# Fitting a minibinder around a phenylalanine

A phenylalanine sits on a helix of our target, a bacterial family 3 solute-binding protein, offering a flat, oily ring in a neighborhood of charged side chains. Facing it is a 68-residue minibinder with two helices.

Target sequence: MKRLTGRSATIFAAVLLIAGCDRLPRDSAGALKKIESERQVRVGVAEHEPWVRWEGDRATGLEPELIEQWAQTLGARIVWRRDSVAELVKALHRREIDVLAAGLEETTPYAPEVAASQPYLEAPDREGKKTPRVIAATQGESALLFSLDRFLGQQDEAKLSQRLHELSQPAP

Starting binder: NDEEEKRELLIGAIEYSQRFRRKYRRFRRRAAAAGGDDEEIEEEAERFEERRERLIEALIDLLRYLLQ

Every structure and every verdict on binding here comes from computation, with no experimental measurement behind it.

That ring is the target's Phe146. The binder's first helix runs past it and the neighboring Asp149 and Arg150, while the second reaches toward Glu106. All substitutions are made in the binder, and each design is built from and compared with the incumbent, the best design so far.

## 1. What does R19Y do?

Prediction: a large loss. The binder's Arg19 lies against the target's Gly153 and forms a salt bridge with Asp149. Tyrosine cannot supply that positive charge, which may be why the design finds no reliable binding arrangement.

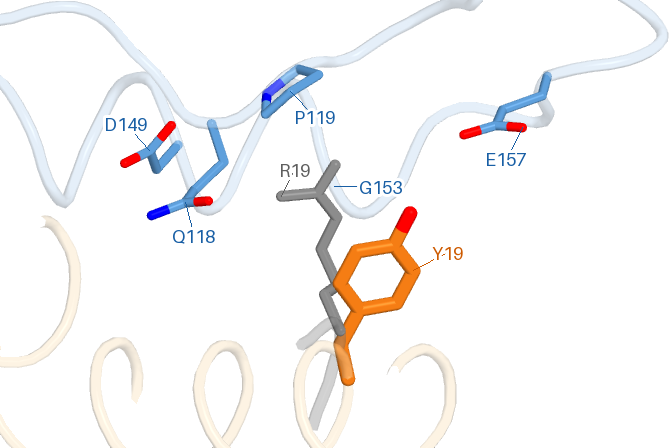
R19Y near target Gln118, Asp149 and Gly153, with the old side chain gray, the new one orange and target residues blue. Here and below, any dashes link polar atoms that lie close in one sampled model; only those that persist from model to model count as bonds in the text.

## 2. How does R54Y fare?

Prediction: affinity is essentially unchanged, so the incumbent stays. Arg54, on the second helix, has no consistent partner, whereas tyrosine meets the target's Ala115 and Leu145. The binder repositions, gaining a salt bridge from its Glu40 to target Lys129, while its Arg47 replaces Arg51 against Glu106. The changes seem to balance out.

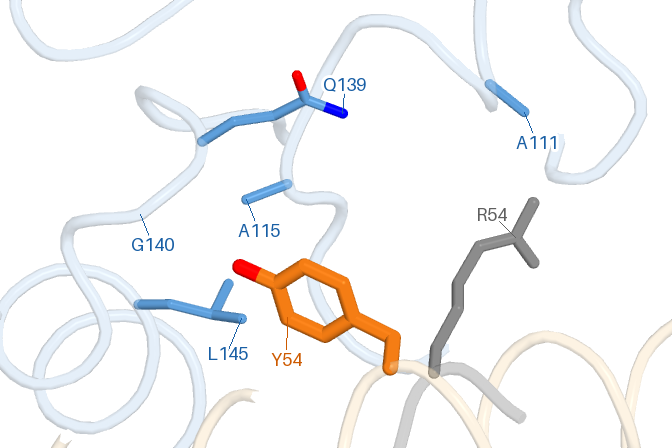
R54Y beside target Ala115 and Leu145.

## 3. What comes of L9S/E43Q/D61S?

Prediction: no real change, and nothing is kept. Serine gives up Leu9's snug contact with the target's Ala143, but Ser61 hydrogen-bonds to Ser142 and the Gly140 backbone, which Asp61 only grazes. Position 43 stays unengaged. The new bonds may offset the lost packing.

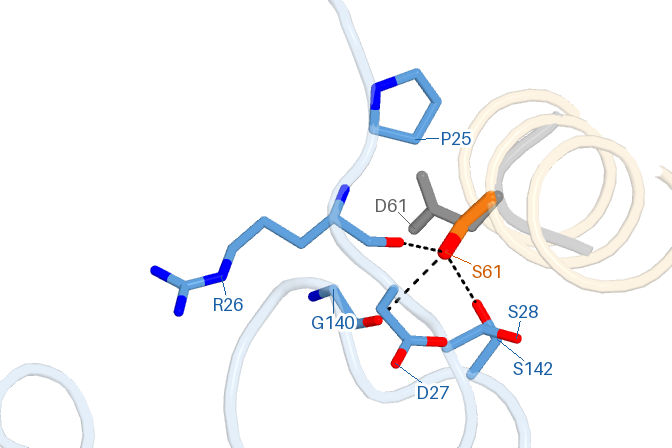
D61S near target Gly140 and Ser142, with the old binder overlaid on the new pose.

## 4. What happens with R25E/R64V?

Prediction: a gain, making this the incumbent. Arg64 rests against the target's Gly20 and Leu24, while valine only brushes Ala19. Position 25 has no regular contact either way. The binder's Gln68 gains a hydrogen bond to the backbone of target Arg26. Shedding positive charge may suit this arginine-bearing stretch, though neither substitution can be credited alone.

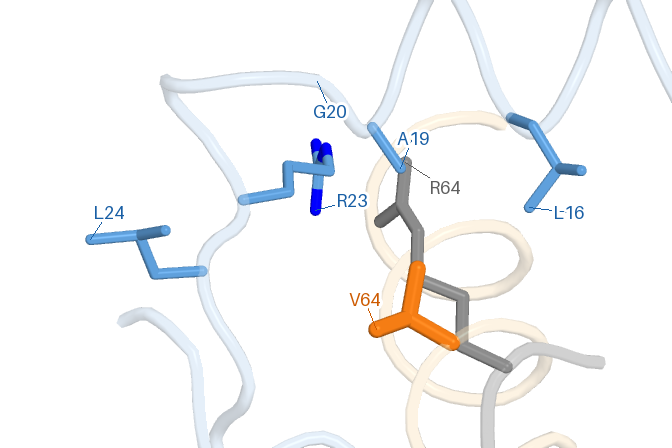
R64V near target Ala19, Gly20 and Leu24.

## 5. Where does F20Y/R21Q/R26E lead?

Prediction: affinity is higher, and all three carry forward. Tyr20 retains phenylalanine's backbone hydrogen bond with the target's Gln118, which the binder's Arg19 now also touches. Positions 21 and 26 remain unengaged. The contacts explain little, although the further drop in positive charge might contribute.

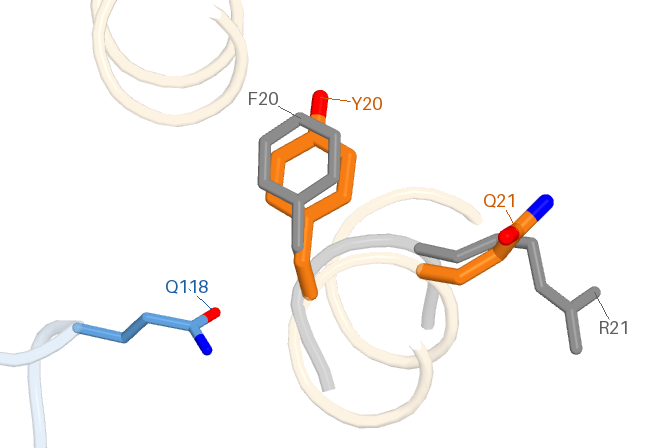
F20Y and R21Q with target Gln118.

## 6. What is the effect of Q18E/L63I?

Prediction: affinity is much lower. Both positions start without partners. Ile63 now nestles against the target's Val15, Leu16 and Ala19, and Glu18 skims Ser8, but the binder's Tyr20 loses its backbone hydrogen bond with Gln118. Extra contact near the target's N-terminus appears to be a poor trade for that bond.

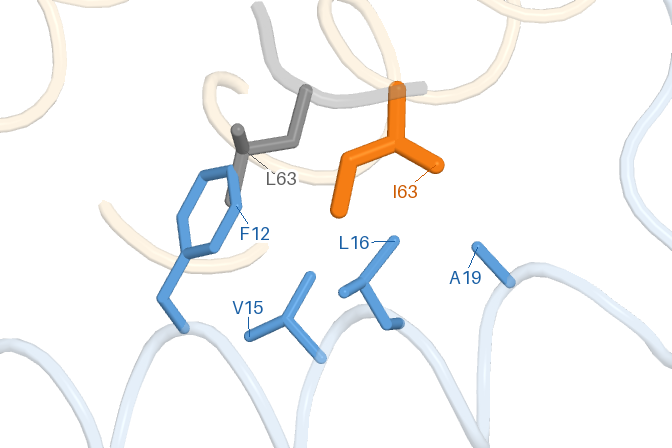
L63I beside target Val15, Leu16 and Ala19.

## 7. How about E57G/V64I/Q68W?

Prediction: a large loss. Ile64 and Trp68 both lean on the target's Pro25, where their predecessors touch Leu24 and graze Pro25, respectively. Position 57 stays unengaged, though glycine can loosen a helix. The binder's Tyr16 turns toward target Ala116 and Ser117, and both it and Tyr20 lose their backbone hydrogen bonds with Gln118, a plausible source of the damage.

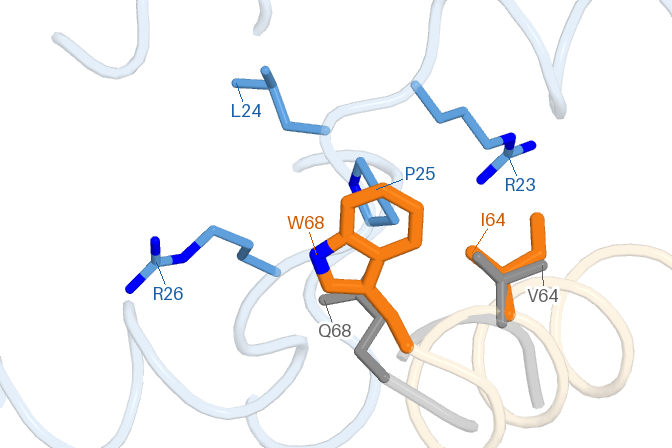
V64I and Q68W near target Leu24 and Pro25.

## 8. What follows from Y16L/D61T?

Prediction: affinity falls sharply. Tyr16, on the first helix, spans the target's Gln118, Leu145, Phe146 and Asp149, whereas leucine reaches only the last two. Thr61 makes firmer contact with Ser142, but the binder moves and its Arg19 trades Asp149 for Glu157. The missing ring is a likely cause, although it is not tested alone.

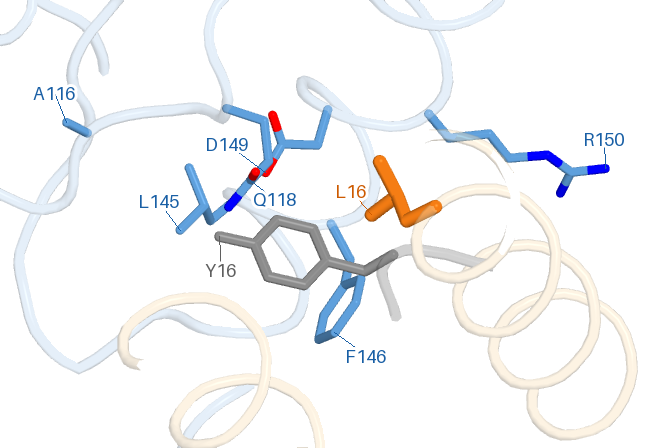
Y16L among target Gln118, Leu145, Phe146 and Asp149.

## 9. What does L9K bring?

Prediction: a large loss. Leu9 touches the target's Ala29 and Ala143. Lysine keeps only Ala143, and the binder shifts. Two alanines offer nothing to balance a charge, which probably makes lysine a poor fit.

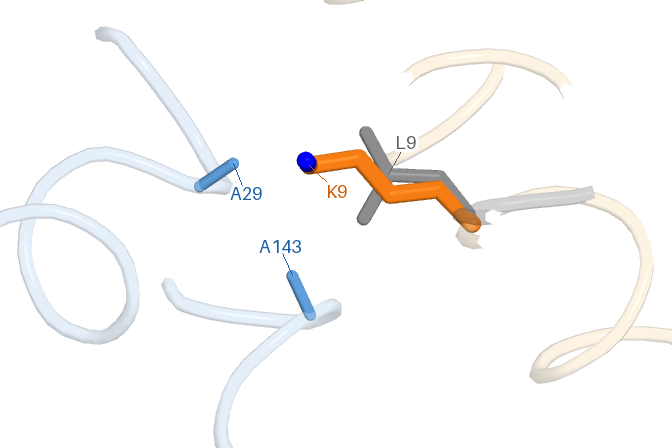
L9K with target Ala29 and Ala143.

## 10. How does R19G/R51Y turn out?

Prediction: affinity is far lower. The incumbent's Arg19 forms a salt bridge with the target's Asp149 and hydrogen-bonds to the Pro119 backbone, while Arg51 pairs with Glu106. Neither replacement can form a salt bridge, and no dependable pose emerges. Either substitution, or both, could be responsible.

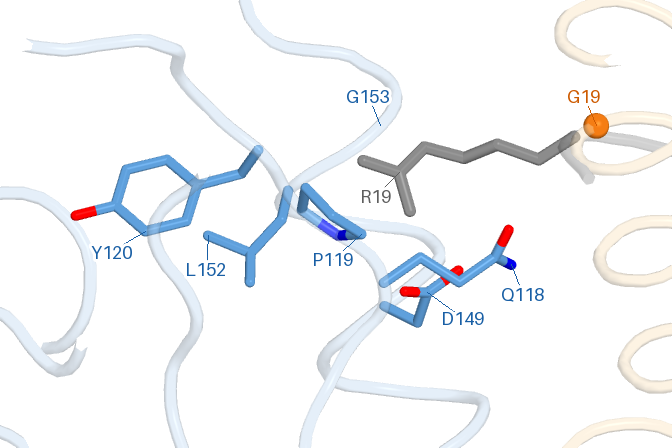
R19G near target Pro119 and Asp149, with the variant overlaid on the earlier design's pose.

## 11. What about R19N/R54K/E57P?

Prediction: a loss. Asn19 hydrogen-bonds to the target's Asp149 but lacks arginine's charge and its reach to Gln118 and Pro119. Lys54 drops the salt bridge that Arg54 by now makes with Glu106. Pro57 has no partner and may distort the second helix: the binder resettles, and its Ala58 leaves target Ser142 and Phe146.

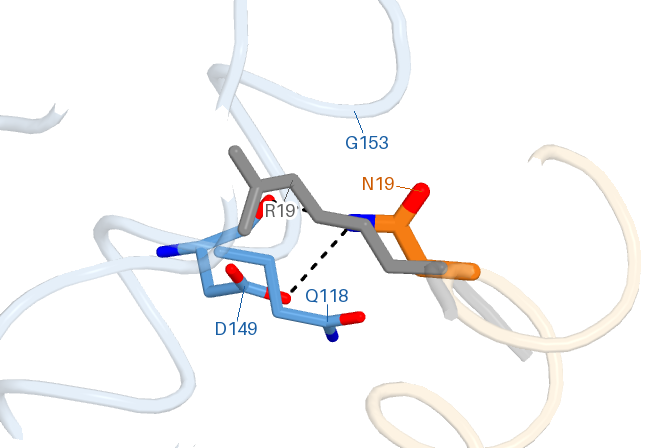
R19N near target Gln118 and Asp149, with the old binder overlaid on the new pose.

## 12. What does A58L change?

Prediction: affinity is higher, and this becomes the incumbent. Ala58 touches the target's Phe146 and makes a backbone hydrogen bond with Ser142. Leucine reaches Leu145 instead, and the binder's Leu9 gains contact with Ser142. Although binder Leu62 lets go of Phe146, the larger nonpolar side chain at 58 seems to fit this hydrophobic patch better.

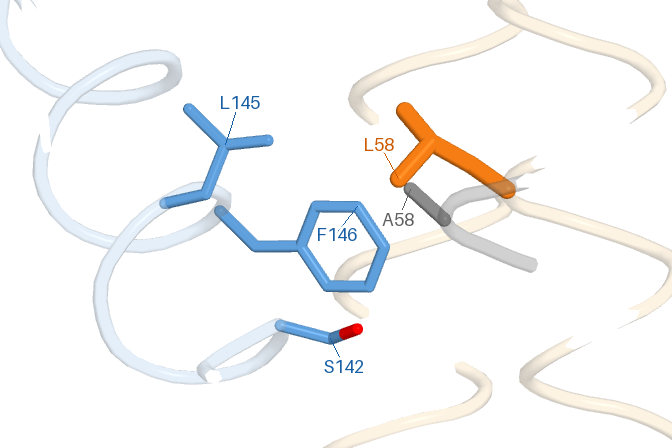
A58L beside target Ser142, Leu145 and Phe146.

## 13. How does A13S compare?

Prediction: a large loss. Serine still touches the target's Phe146, as Ala13 does, but the binder slides and its Glu5 loses a salt bridge with target Lys33. A hydroxyl pressed against the ring may be costly to bury, and serine also favors helices less than alanine does.

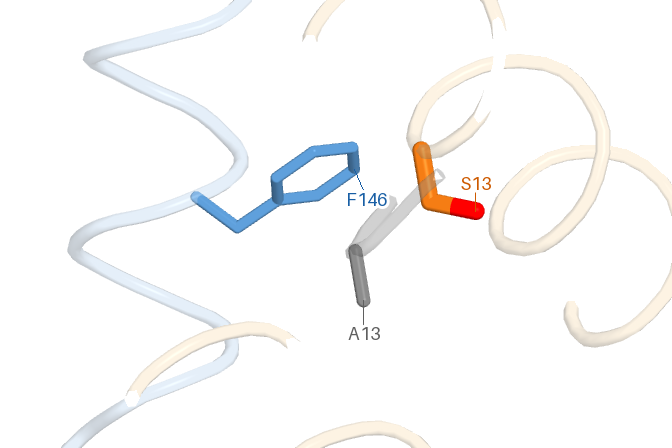
A13S against target Phe146.

## 14. What results from E15S/Y20I?

Prediction: affinity drops steeply. Ser15 forfeits glutamate's salt bridge with the target's Arg150. Ile20 touches Gln118 without Tyr20's backbone hydrogen bond, and the binder moves, separating its Glu5 from target Lys33. With both sites changed together, the blame cannot be divided.

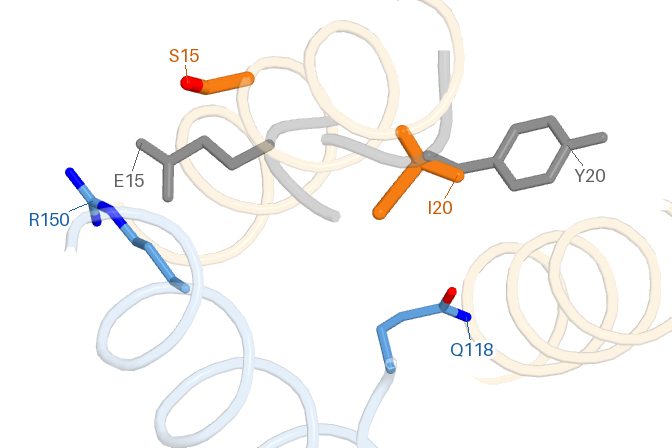
Y20I and E15S with target Gln118 and Arg150.

## 15. How does G12K/A13F do?

Prediction: a large loss. Gly12 grazes the target's Phe146 and Ala13 sits against it. With lysine and phenylalanine there, no convincing complex is modelled. The bulky pair probably crowds the ring, and lysine may also repel the target's nearby Arg150.

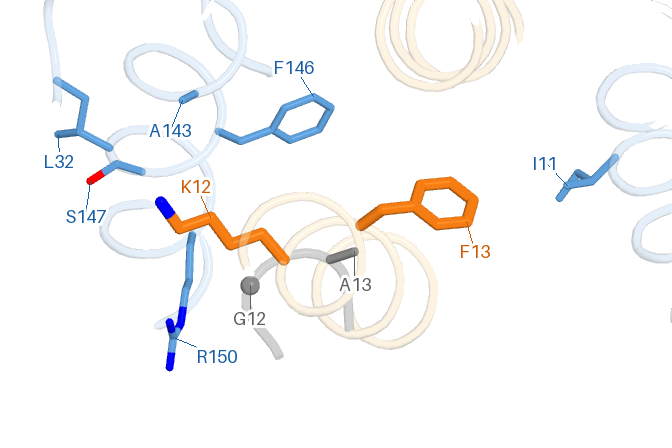
G12K and A13F near target Phe146 and Arg150.

## 16. Where does L9T/G12E/L67F land?

Prediction: affinity is much lower. Glu12 gains a salt bridge with the target's Arg150 and presses on Phe146. However, Thr9 only brushes that ring, where Leu9 covers Ser142, Ala143 and Phe146. Position 67 stays unengaged. The binder shifts and its Glu5 parts from target Lys33, so the new charge pair seems insufficient compensation.

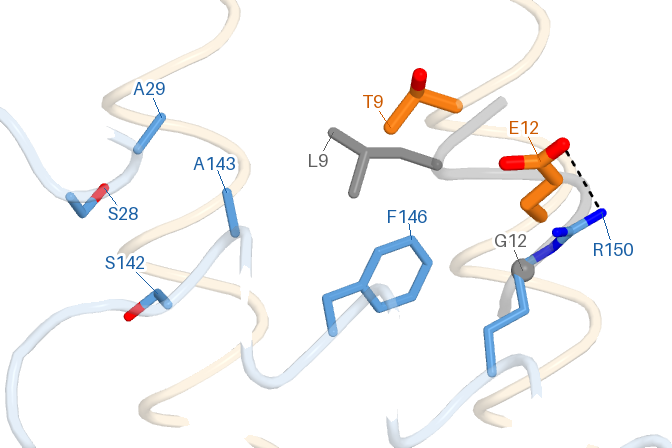
L9T and G12E near target Ala143, Phe146 and Arg150.

## 17. What do we get from R19N/V64Q?

Prediction: a loss. Asn19 again hydrogen-bonds to the target's Asp149, without arginine's salt bridge or its bond to the Pro119 backbone. Position 64 makes only glancing contacts before and after, and the binder's Lys23 loses its salt bridge with target Glu157. Both asparagine designs suffer less than those with tyrosine or glycine at 19, perhaps because they keep some hold on Asp149.

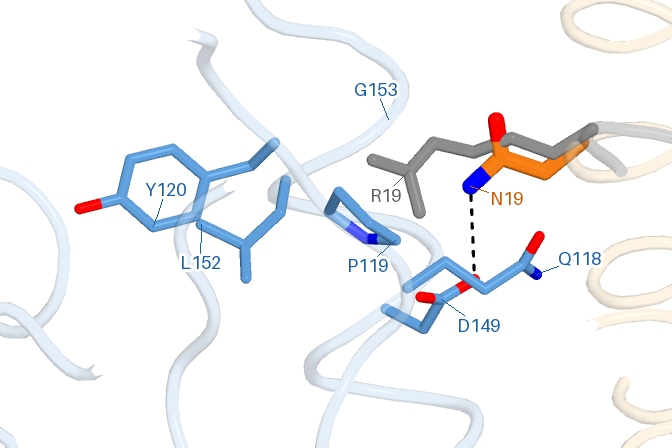
R19N near target Gln118, Pro119 and Asp149.

## What this target wants

The best design combines R25E/R64V, F20Y/R21Q/R26E and A58L, and its predicted affinity is far higher than the starting binder's, with a confidently modelled interface.

Final binder: NDEEEKRELLIGAIEYSQRYQRKYEEFRRRAAAAGGDDEEIEEEAERFEERRERLIELLIDLLVYLLQ

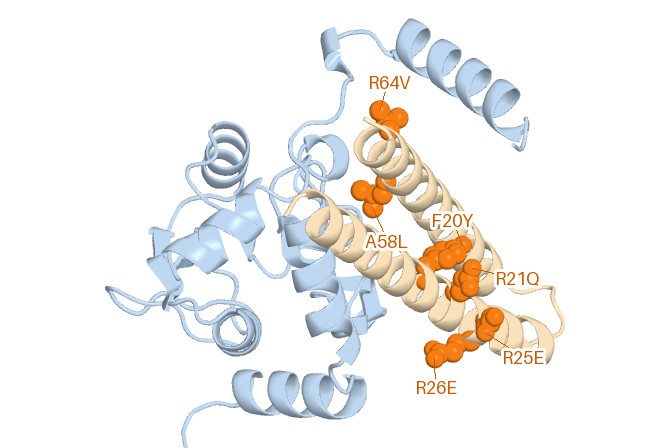
The final complex, with the target pale blue, the binder pale orange and side chains that differ from the start as orange spheres.

The predictions favor a closely fitted nonpolar center around the target's Ala143, Leu145 and Phe146. On the binder, that means leucine at 9 and 58, tyrosine at 16, glycine at 12 and alanine at 13. The single substitutions make the clearest case: leucine beats alanine at 58, while lysine at 9 and even serine at 13 bring large predicted losses.

Around that center, the predictions favor complementary charges. Binder Arg19 pairs with target Asp149, and every design replacing it fares worse. Binder Glu5 and Glu15 meet target Lys33 and Arg150, while binder Arg51 and Arg54 meet Glu106, though these pairs are less directly tested. Designs that lose the backbone hydrogen bonds from binder Tyr16 or Tyr20 to target Gln118 fare poorly, and removing peripheral arginines accompanies predicted gains.

Avoid bulk against Phe146, be wary of glycine or proline within the second helix, and distrust new edge contacts that come at the expense of the first helix's hold on the target.